# Fitting a minibinder to GMP synthase

A lone glutamate sits in a surface loop of the target, bacterial glutamine-hydrolysing GMP synthase, with leucines and a tryptophan nearby. Here a 72-residue minibinder is set against that surface and mutated, with each trial compared with the best design so far, called the baseline. All structures and outcomes come from comparing computer predictions, and none is measured.

Target: MLGGPVGADQDDLYPFLSGEREALRTRLAAGAPTLGICLDAQLMAAALGARVAPGLGKEIGWAPVALTDRGRAGPLRHLEGVPVLHWHGDAFDLPPGAERLAATPLCPNQAFALGRHGLGFQFHPEADGQGFERWLIGHAVEIAAMPGVSVPALRDDARRLGPGAAEAARRCLGEWLGGLA

Starting binder: QFERFNPNRAPNFPWLSFIIKALREFISPDIPNIVVLADDGPGDPDDDDDARRFIIEVDEDGEIYVKKYKRR

In silico complex, binder last:
Amino acid sequence: MLGGPVGADQDDLYPFLSGEREALRTRLAAGAPTLGICLDAQLMAAALGARVAPGLGKEIGWAPVALTDRGRAGPLRHLEGVPVLHWHGDAFDLPPGAERLAATPLCPNQAFALGRHGLGFQFHPEADGQGFERWLIGHAVEIAAMPGVSVPALRDDARRLGPGAAEAARRCLGEWLGGLA
Amino acid sequence: QFERFNPNRAPNFPWLSFIIKALREFISPDIPNIVVLADDGPGDPDDDDDARRFIIEVDEDGEIYVKKYKRR
């Protein structure tokens, strides 16, 4: 994928993802079942022509998402009121043909569906707290720069909230998979 | 290249292991060719071979394949 002016901001944000974006667009157009999480939800949105750029503000930490009516009608209902891990600064516009499923005050597009076959999450529903220490260490400089966020608080939240988030995410994923048939 | 998922290596990738466990619990013959794109936490930023980004594919027989990508 070398030819297009994808946009300097997309190339700057994802310099090594152009070939994956084209393959992903082909897959999504074919209706093949695809789930993307965080960076990969952004890649799905970009593959469909949506803009990816810095959002209204960086989100780091455990918080619930506000479900839309469409989100409550489907698999994401298992996440209602359940704090999940957020870790992003970039955000995506809602891709053409997608339905918005969830939002936060800083990120209007926290989740989207493409029919029954495509699902994207800006947050990390898979985070159960295990392995989180490595994430904290690898991002310690970023965390230190964030007001109101700290390594001890994130560690405590992961321990307290991670297992419940993982269980809710498991139910969400299971229902989504069941709906693909 | 996609490789068959090796459960003996799963403890090194806890979030990947979570997704695969969920897929195995809910896969049926009626749900072929699923792809999941996910990140399994930070790698060593100075090691180009420390991939923490994954494509997970489930074929028609329910076999799980994983392809690793460099994080950067």

In the starting model, the binder's first helix lies against that glutamate, Glu126, and along the target helix carrying Arg170, Leu173 and Leu177. The binder's second strand pairs with the target strand containing Leu35 and Ile37. Mutations always refer to the binder.

## Trial 1: What does V35I do in the paired strand?

Result: Predicted affinity holds level, and the baseline stays.

Like valine, Ile35 rests against the target's Arg27 and forms backbone hydrogen bonds with its Pro33 and Leu35. Both side chains are beta-branched and suit a strand. A salt bridge appears elsewhere, between binder Asp50 and target Arg134, without evident benefit.

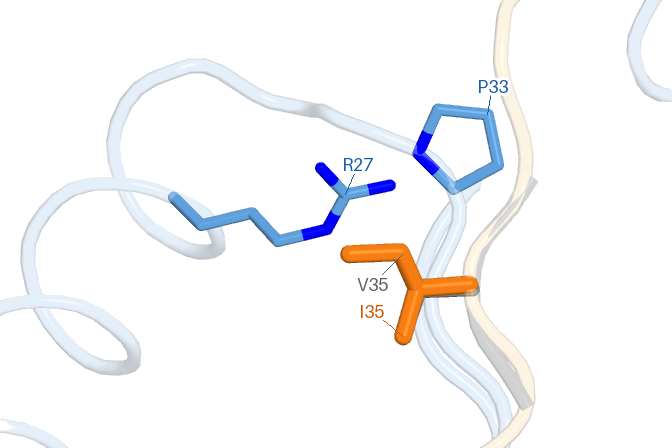
V35I beside Arg27 and Pro33, with the old side chain in gray, the new one in orange and target residues in blue. The close-ups each come from a single predicted structure, whose polar contacts are dashed; the text counts only contacts that most of the models share.

## Trial 2: How does W15E affect the first helix?

Result: The prediction is essentially unchanged, so Trp15 stays.

The tryptophan touches the target's Leu85, Glu126, Ala127 and Trp135 and hydrogen-bonds to the backbone of Gln130. Glutamate only grazes Glu126. The contacts do not explain why giving up so much costs so little.

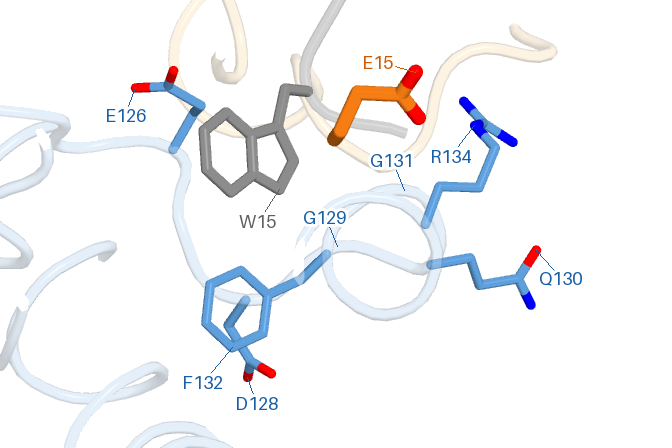
W15E near target residues including Glu126, Gln130 and Phe132.

## Trial 3: Does R52K matter in a binder loop?

Result: There is no real predicted difference, and the baseline is retained.

Neither arginine nor lysine holds a lasting contact with the target here, and the swap preserves the positive charge.

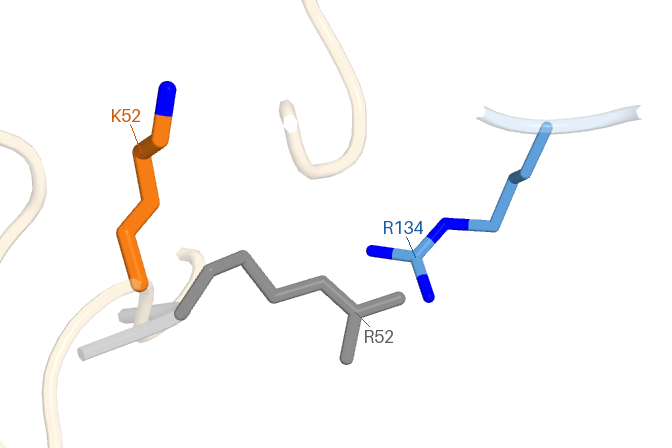
R52K and the target's Arg134.

## Trial 4: What happens with P11E, just before the helix?

Result: P11E comes out ahead in the prediction and enters the baseline.

Neither residue is in sustained contact with the target. The binder does settle differently, bringing its Pro14 against the target's Gly131 and its Trp15 against Pro125. Removing proline's rigid ring may let the loop relax, but any such effect is indirect.

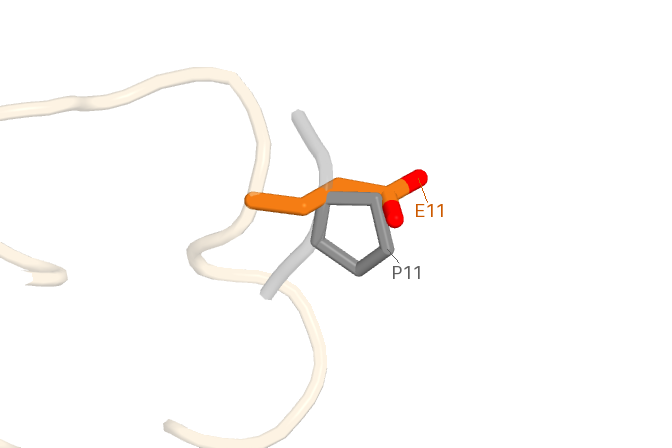
P11E, with no target residue close enough to be drawn.

## Trial 5: What does A22L do opposite the target helix?

Result: Predicted affinity rises, and Leu22 is carried forward.

Ala22 only brushes the target's Leu177, whereas leucine reaches Arg170, Leu173 and Leu177. The larger side chain probably fills a nonpolar space between the helices, bordered by those leucines and the arginine's hydrocarbon stem. Meanwhile, the Gly131 and Pro125 contacts from the previous trial disappear, and binder Pro14 returns to target Gln130.

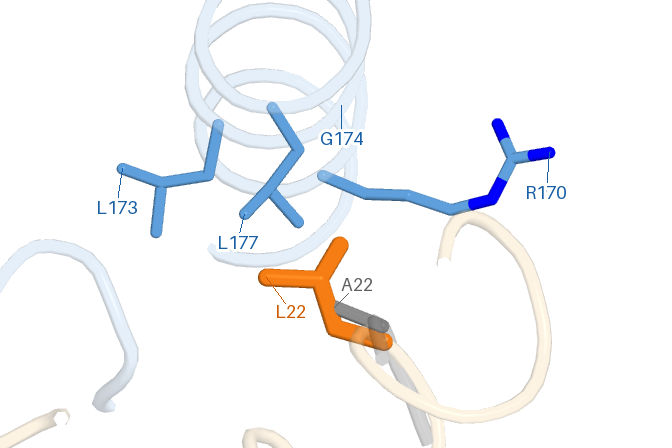
A22L among the target's Arg170, Leu173, Gly174 and Leu177.

## Trial 6: How does the design fare with L23M + P42M?

Result: The pair brings a large predicted loss and is dropped.

Binder Leu23 sits against the target's Leu177, which methionine hardly reaches. In the loop after the paired strand, Pro42 lies against target Trp135 and His139, while Met42 keeps only Trp135. The backbone hydrogen bond from binder Leu37 to target Ile37 also goes. Flexible methionines may hold these spots less snugly, though either mutation could be responsible.

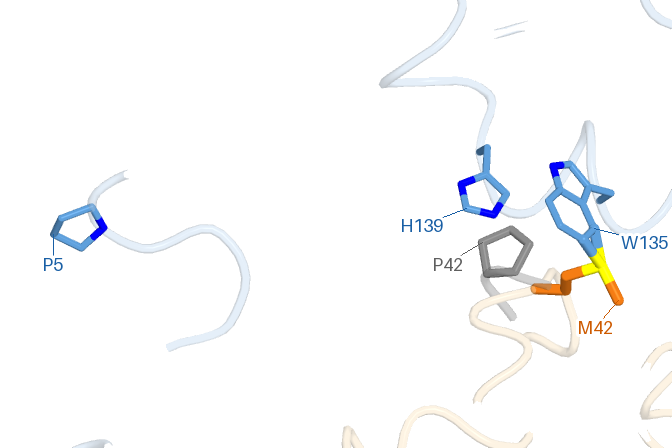
P42M with the target's Pro5, Trp135 and His139.

## Trial 7: What follows from the charge reversal E25R?

Result: This is a poorer predicted binder, so Glu25 remains.

On the binder's helix, Glu25 forms a salt bridge with the target's Arg170. Arginine puts positive charge beside positive charge, the likely cause of the loss. The binder also moves, and its Phe2, Pro14 and Trp15 lose touch with target Glu20, Gln130 and His124, respectively.

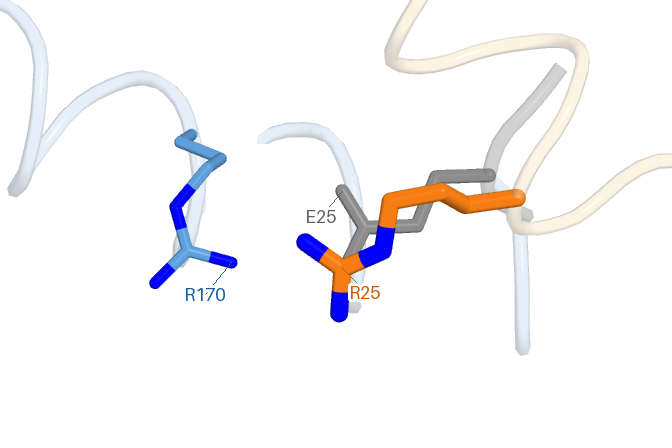
E25R next to the target's Arg170.

## Trial 8: What is the effect of L22F + R71Y?

Result: The variant falls behind in the prediction and is set aside.

Phe22 keeps the target's Leu173 and Leu177 but trades Arg170 for Gly174. Its helix neighbours suffer: Phe18 leaves target Ala169, and Leu23 and Phe26 leave Leu177, which binder Ile31 now meets. The ring may be too bulky for this space. Position 71 has no stable target contact either way, although its contribution cannot be excluded.

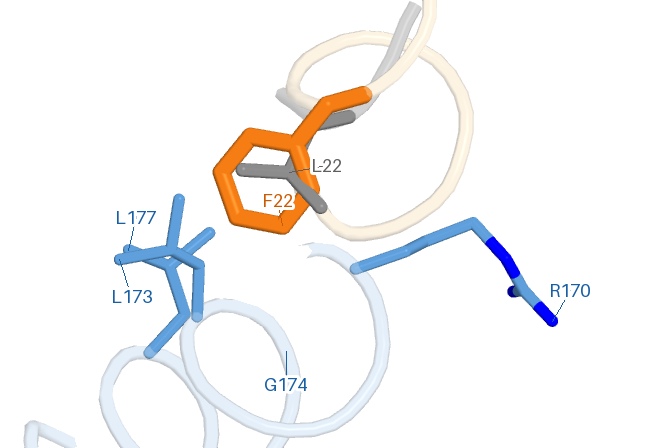
L22F facing the target's Arg170, Leu173, Gly174 and Leu177.

## Trial 9: Where does L37K + P42V lead?

Result: Predicted affinity falls sharply, and neither mutation is kept.

In the baseline, binder Leu37 nestles against the target's Leu24 and Asp40 while its backbone pairs with Leu35 and Ile37. Pro42 meets target Trp135 and His139. The variant cannot be placed reliably, so its contacts are unknown. Burying a lysine could be costly even near an aspartate, but losing the proline may matter too.

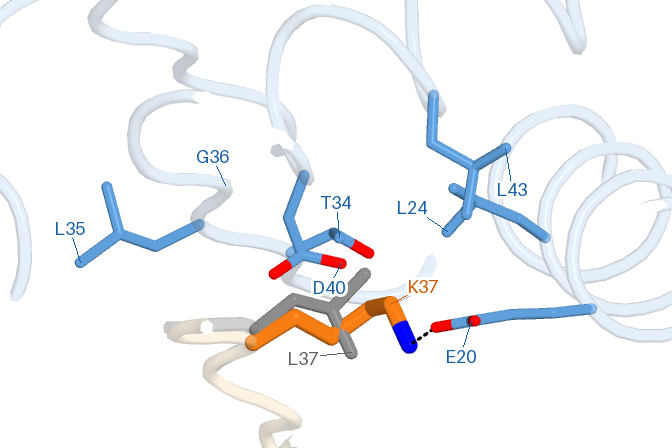
L37K near target residues including Glu20, Leu24, Asp40 and Leu43.

## Trial 10: What does P14H change at the start of the helix?

Result: It is a predicted loss, and Pro14 stays.

Proline rests against the target's Gln130. Histidine keeps that contact and adds a hydrogen bond to Asp128. Elsewhere, binder Lys67 gains a salt bridge with target Glu20 as Phe2 loses contact with it. These changes do not account for the result. Proline often suits a helix's first turn, so its shape may be worth more than the new bond.

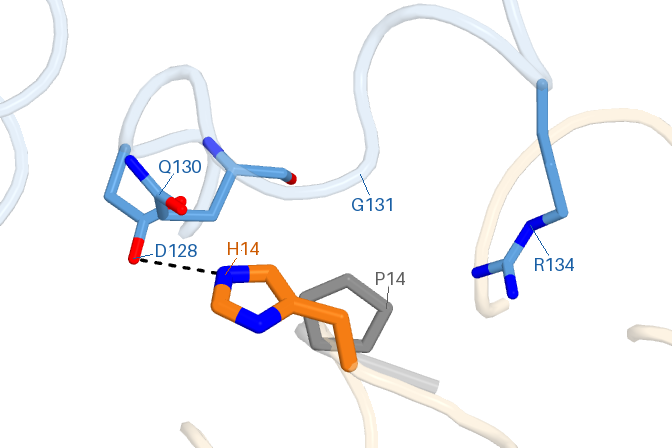
P14H beside the target's Asp128, Gln130, Gly131 and Arg134.

## Trial 11: How does P14V + F26Q + D30N + P42A play out?

Result: The combination lands far behind in the prediction and is discarded.

It removes Pro14 from beside the target's Gln130, Phe26 from Gly174 and Leu177, and Pro42 from Trp135 and His139. Binder Asp30 has only a glancing contact with target Ala181 to lose. No dependable binding arrangement emerges. Losing rigid prolines and an aromatic ring together is a plausible cause, but the blame cannot be divided.

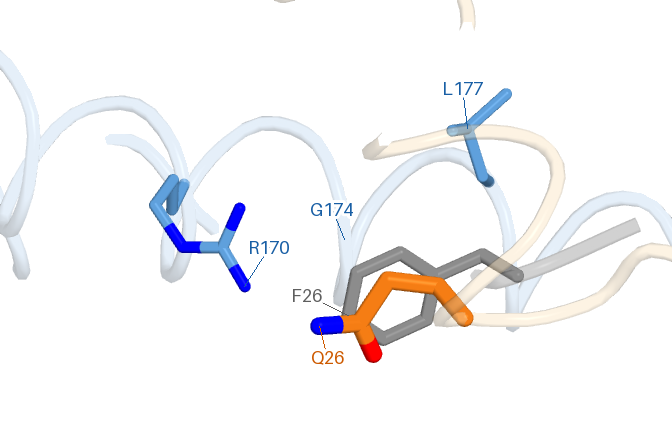
F26Q opposite the target's Arg170, Gly174 and Leu177.

## Trial 12: What comes of L22K + D39Y?

Result: This is a much poorer predicted binder, and the baseline stands.

Lys22 keeps only Leu177 of leucine's target partners, and brings positive charge to a largely nonpolar patch. At the end of the paired strand, Asp39 sits close to the target's like-charged Asp40 and Glu126. Tyrosine removes that repulsion and touches target Ile37 and Glu126.

The binder repositions, however. Its Phe18 leaves Glu126, Pro14 leaves Gln130, Trp15 exchanges His124 for Leu173, and Phe26 picks up Gly178. The lysine's charge, the tyrosine's bulk or both may be at fault.

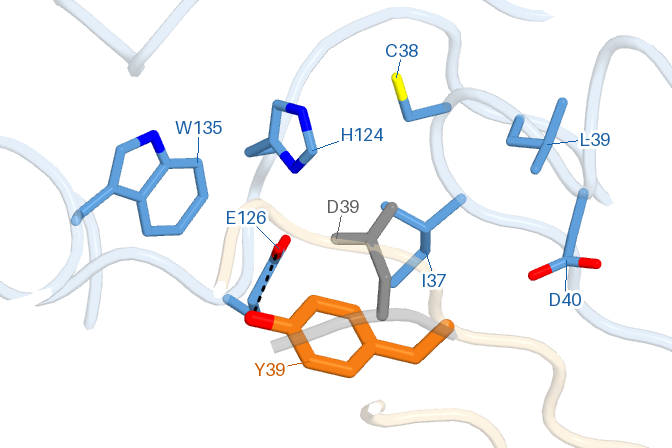
D39Y among target residues including Ile37, Asp40, Glu126 and Trp135.

## Trial 13: What difference does R4E + W15Y make?

Result: Predicted affinity is about the same, so the baseline carries on.

Binder position 4 stays clear of lasting target contact. Tyr15 keeps the target's Glu126 but gives up Leu85, His124, Ala127 and Trp135. Together with W15E, this suggests that the prediction depends little on the tryptophan, however well connected it looks.

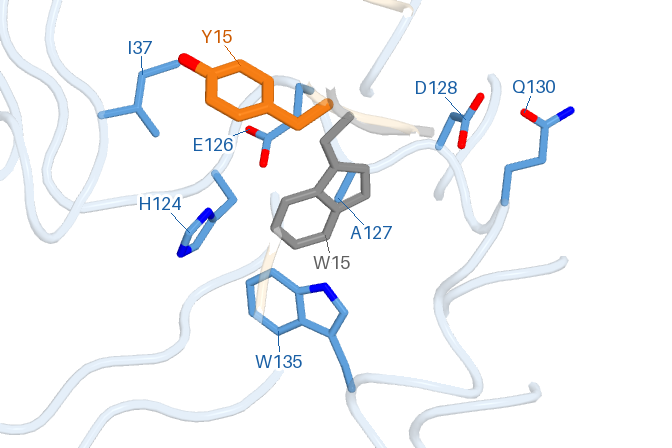
W15Y near target residues including His124, Glu126, Ala127 and Trp135.

## Trial 14: What does I34L + D39P do to the paired strand?

Result: The pair gives a predicted gain and becomes part of the baseline.

Leu34 keeps the target's Pro33 and swaps Leu180 for Trp176. Pro39 meets target Ile37 and removes the negative charge beside Asp40 and Glu126. Relieving that repulsion is an appealing explanation, although the mutations are not tested separately.

The binder's helix adjusts too. Trp15, Ile19 and Phe26 gain target Phe132, Glu126 and Arg170, respectively, while Phe18 loses Arg170 and Leu22 loses Leu177.

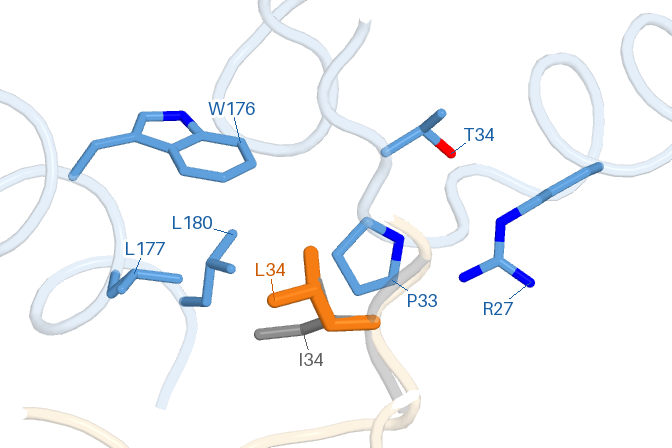
I34L near target residues including Pro33, Trp176 and Leu180.

## Trial 15: How does F26N + Y69R compare?

Result: Predicted affinity falls, and both mutations are left out.

Phe26 covers the target's Arg170, Gly174 and Leu177. The small, polar asparagine no longer reaches Arg170, and the salt bridge from binder Glu25 to that arginine disappears. On the fourth strand, Arg69 trades tyrosine's contact with target Phe16 for salt bridges to Glu20 and Asp40, while binder Phe2 loses Glu20. The new charge pairs apparently cannot offset the lost contacts.

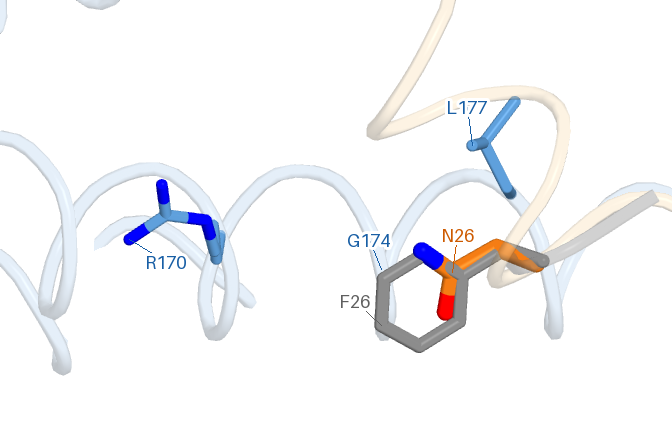
F26N facing the target's Arg170, Gly174 and Leu177.

## Trial 16: What happens with V35I + L37M + A38M + P39I?

Result: The set is a better predicted binder and is adopted as the baseline.

Ile35 repeats valine's contacts, as in Trial 1, where it makes no predicted difference alone. Met37 preserves the strand pairing and the contacts with target Leu24 and Asp40, and extends to Met44. Met38, like alanine, touches target Ile37 and hydrogen-bonds to Asp40 through its backbone. Ile39 meets the target's Leu39 in place of Ile37.

Fuller nonpolar packing may help, as may isoleucine's better fit to a strand than proline's. No single mutation can be credited.

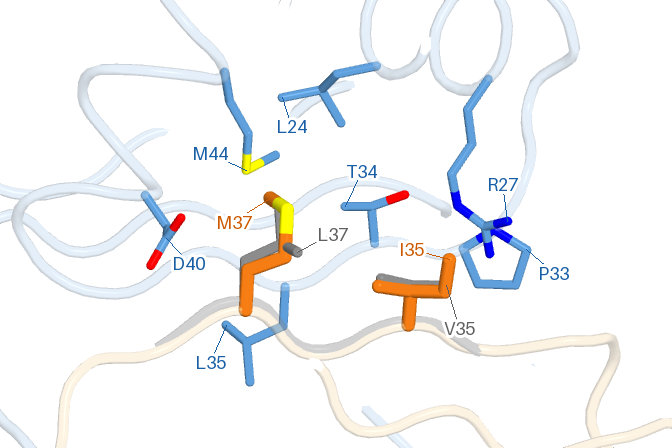
L37M + V35I with target residues including Leu24, Arg27, Asp40 and Met44.

## What this target wants from a binder

The best design carries P11E + A22L + I34L + V35I + L37M + A38M + D39I. It comes out far ahead of the start in the prediction, with a confidently modelled interface.

Final binder: QFERFNPNRAENFPWLSFIIKLLREFISPDIPNLIVMMIDGPGDPDDDDDARRFIIEVDEDGEIYVKKYKRR

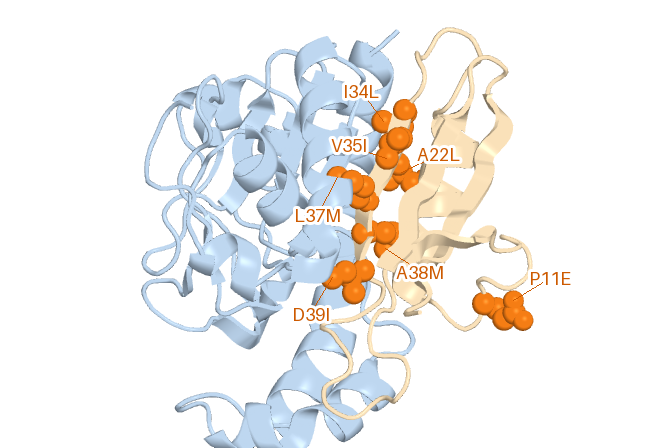
The final complex, with the target in pale blue, the binder in pale orange and side chains that differ from the start as orange spheres.

The predictions favor a helix with a nonpolar face toward the target's Arg170, Leu173 and Leu177. Leucine is preferred to alanine at binder position 22, flanked by Leu23 and Phe26, with Glu25 supplying a negative partner for Arg170. Phe18 and Ile19 lie against target Glu126, though neither is varied. Position 15 tolerates very different side chains, and glutamate is favored over proline at 11.

They also favor a nonpolar strand at binder positions 34 to 39, paired with the target's Leu35 and Ile37. In the best design, Met37 reaches target Leu24 and Met44, position 39 is uncharged beside Asp40 and Glu126, and Arg53 forms salt bridges with target Glu20 and Asp40.

The clearest changes to avoid are arginine at binder position 25 and histidine in place of Pro14. Combined mutations also argue, less directly, against lysine at 22 or 37, phenylalanine at 22, and polar residues at 26. Pro42, against the target's Trp135 and His139, looks worth keeping: every variant that replaces it suffers a large predicted loss, although each carries other mutations too.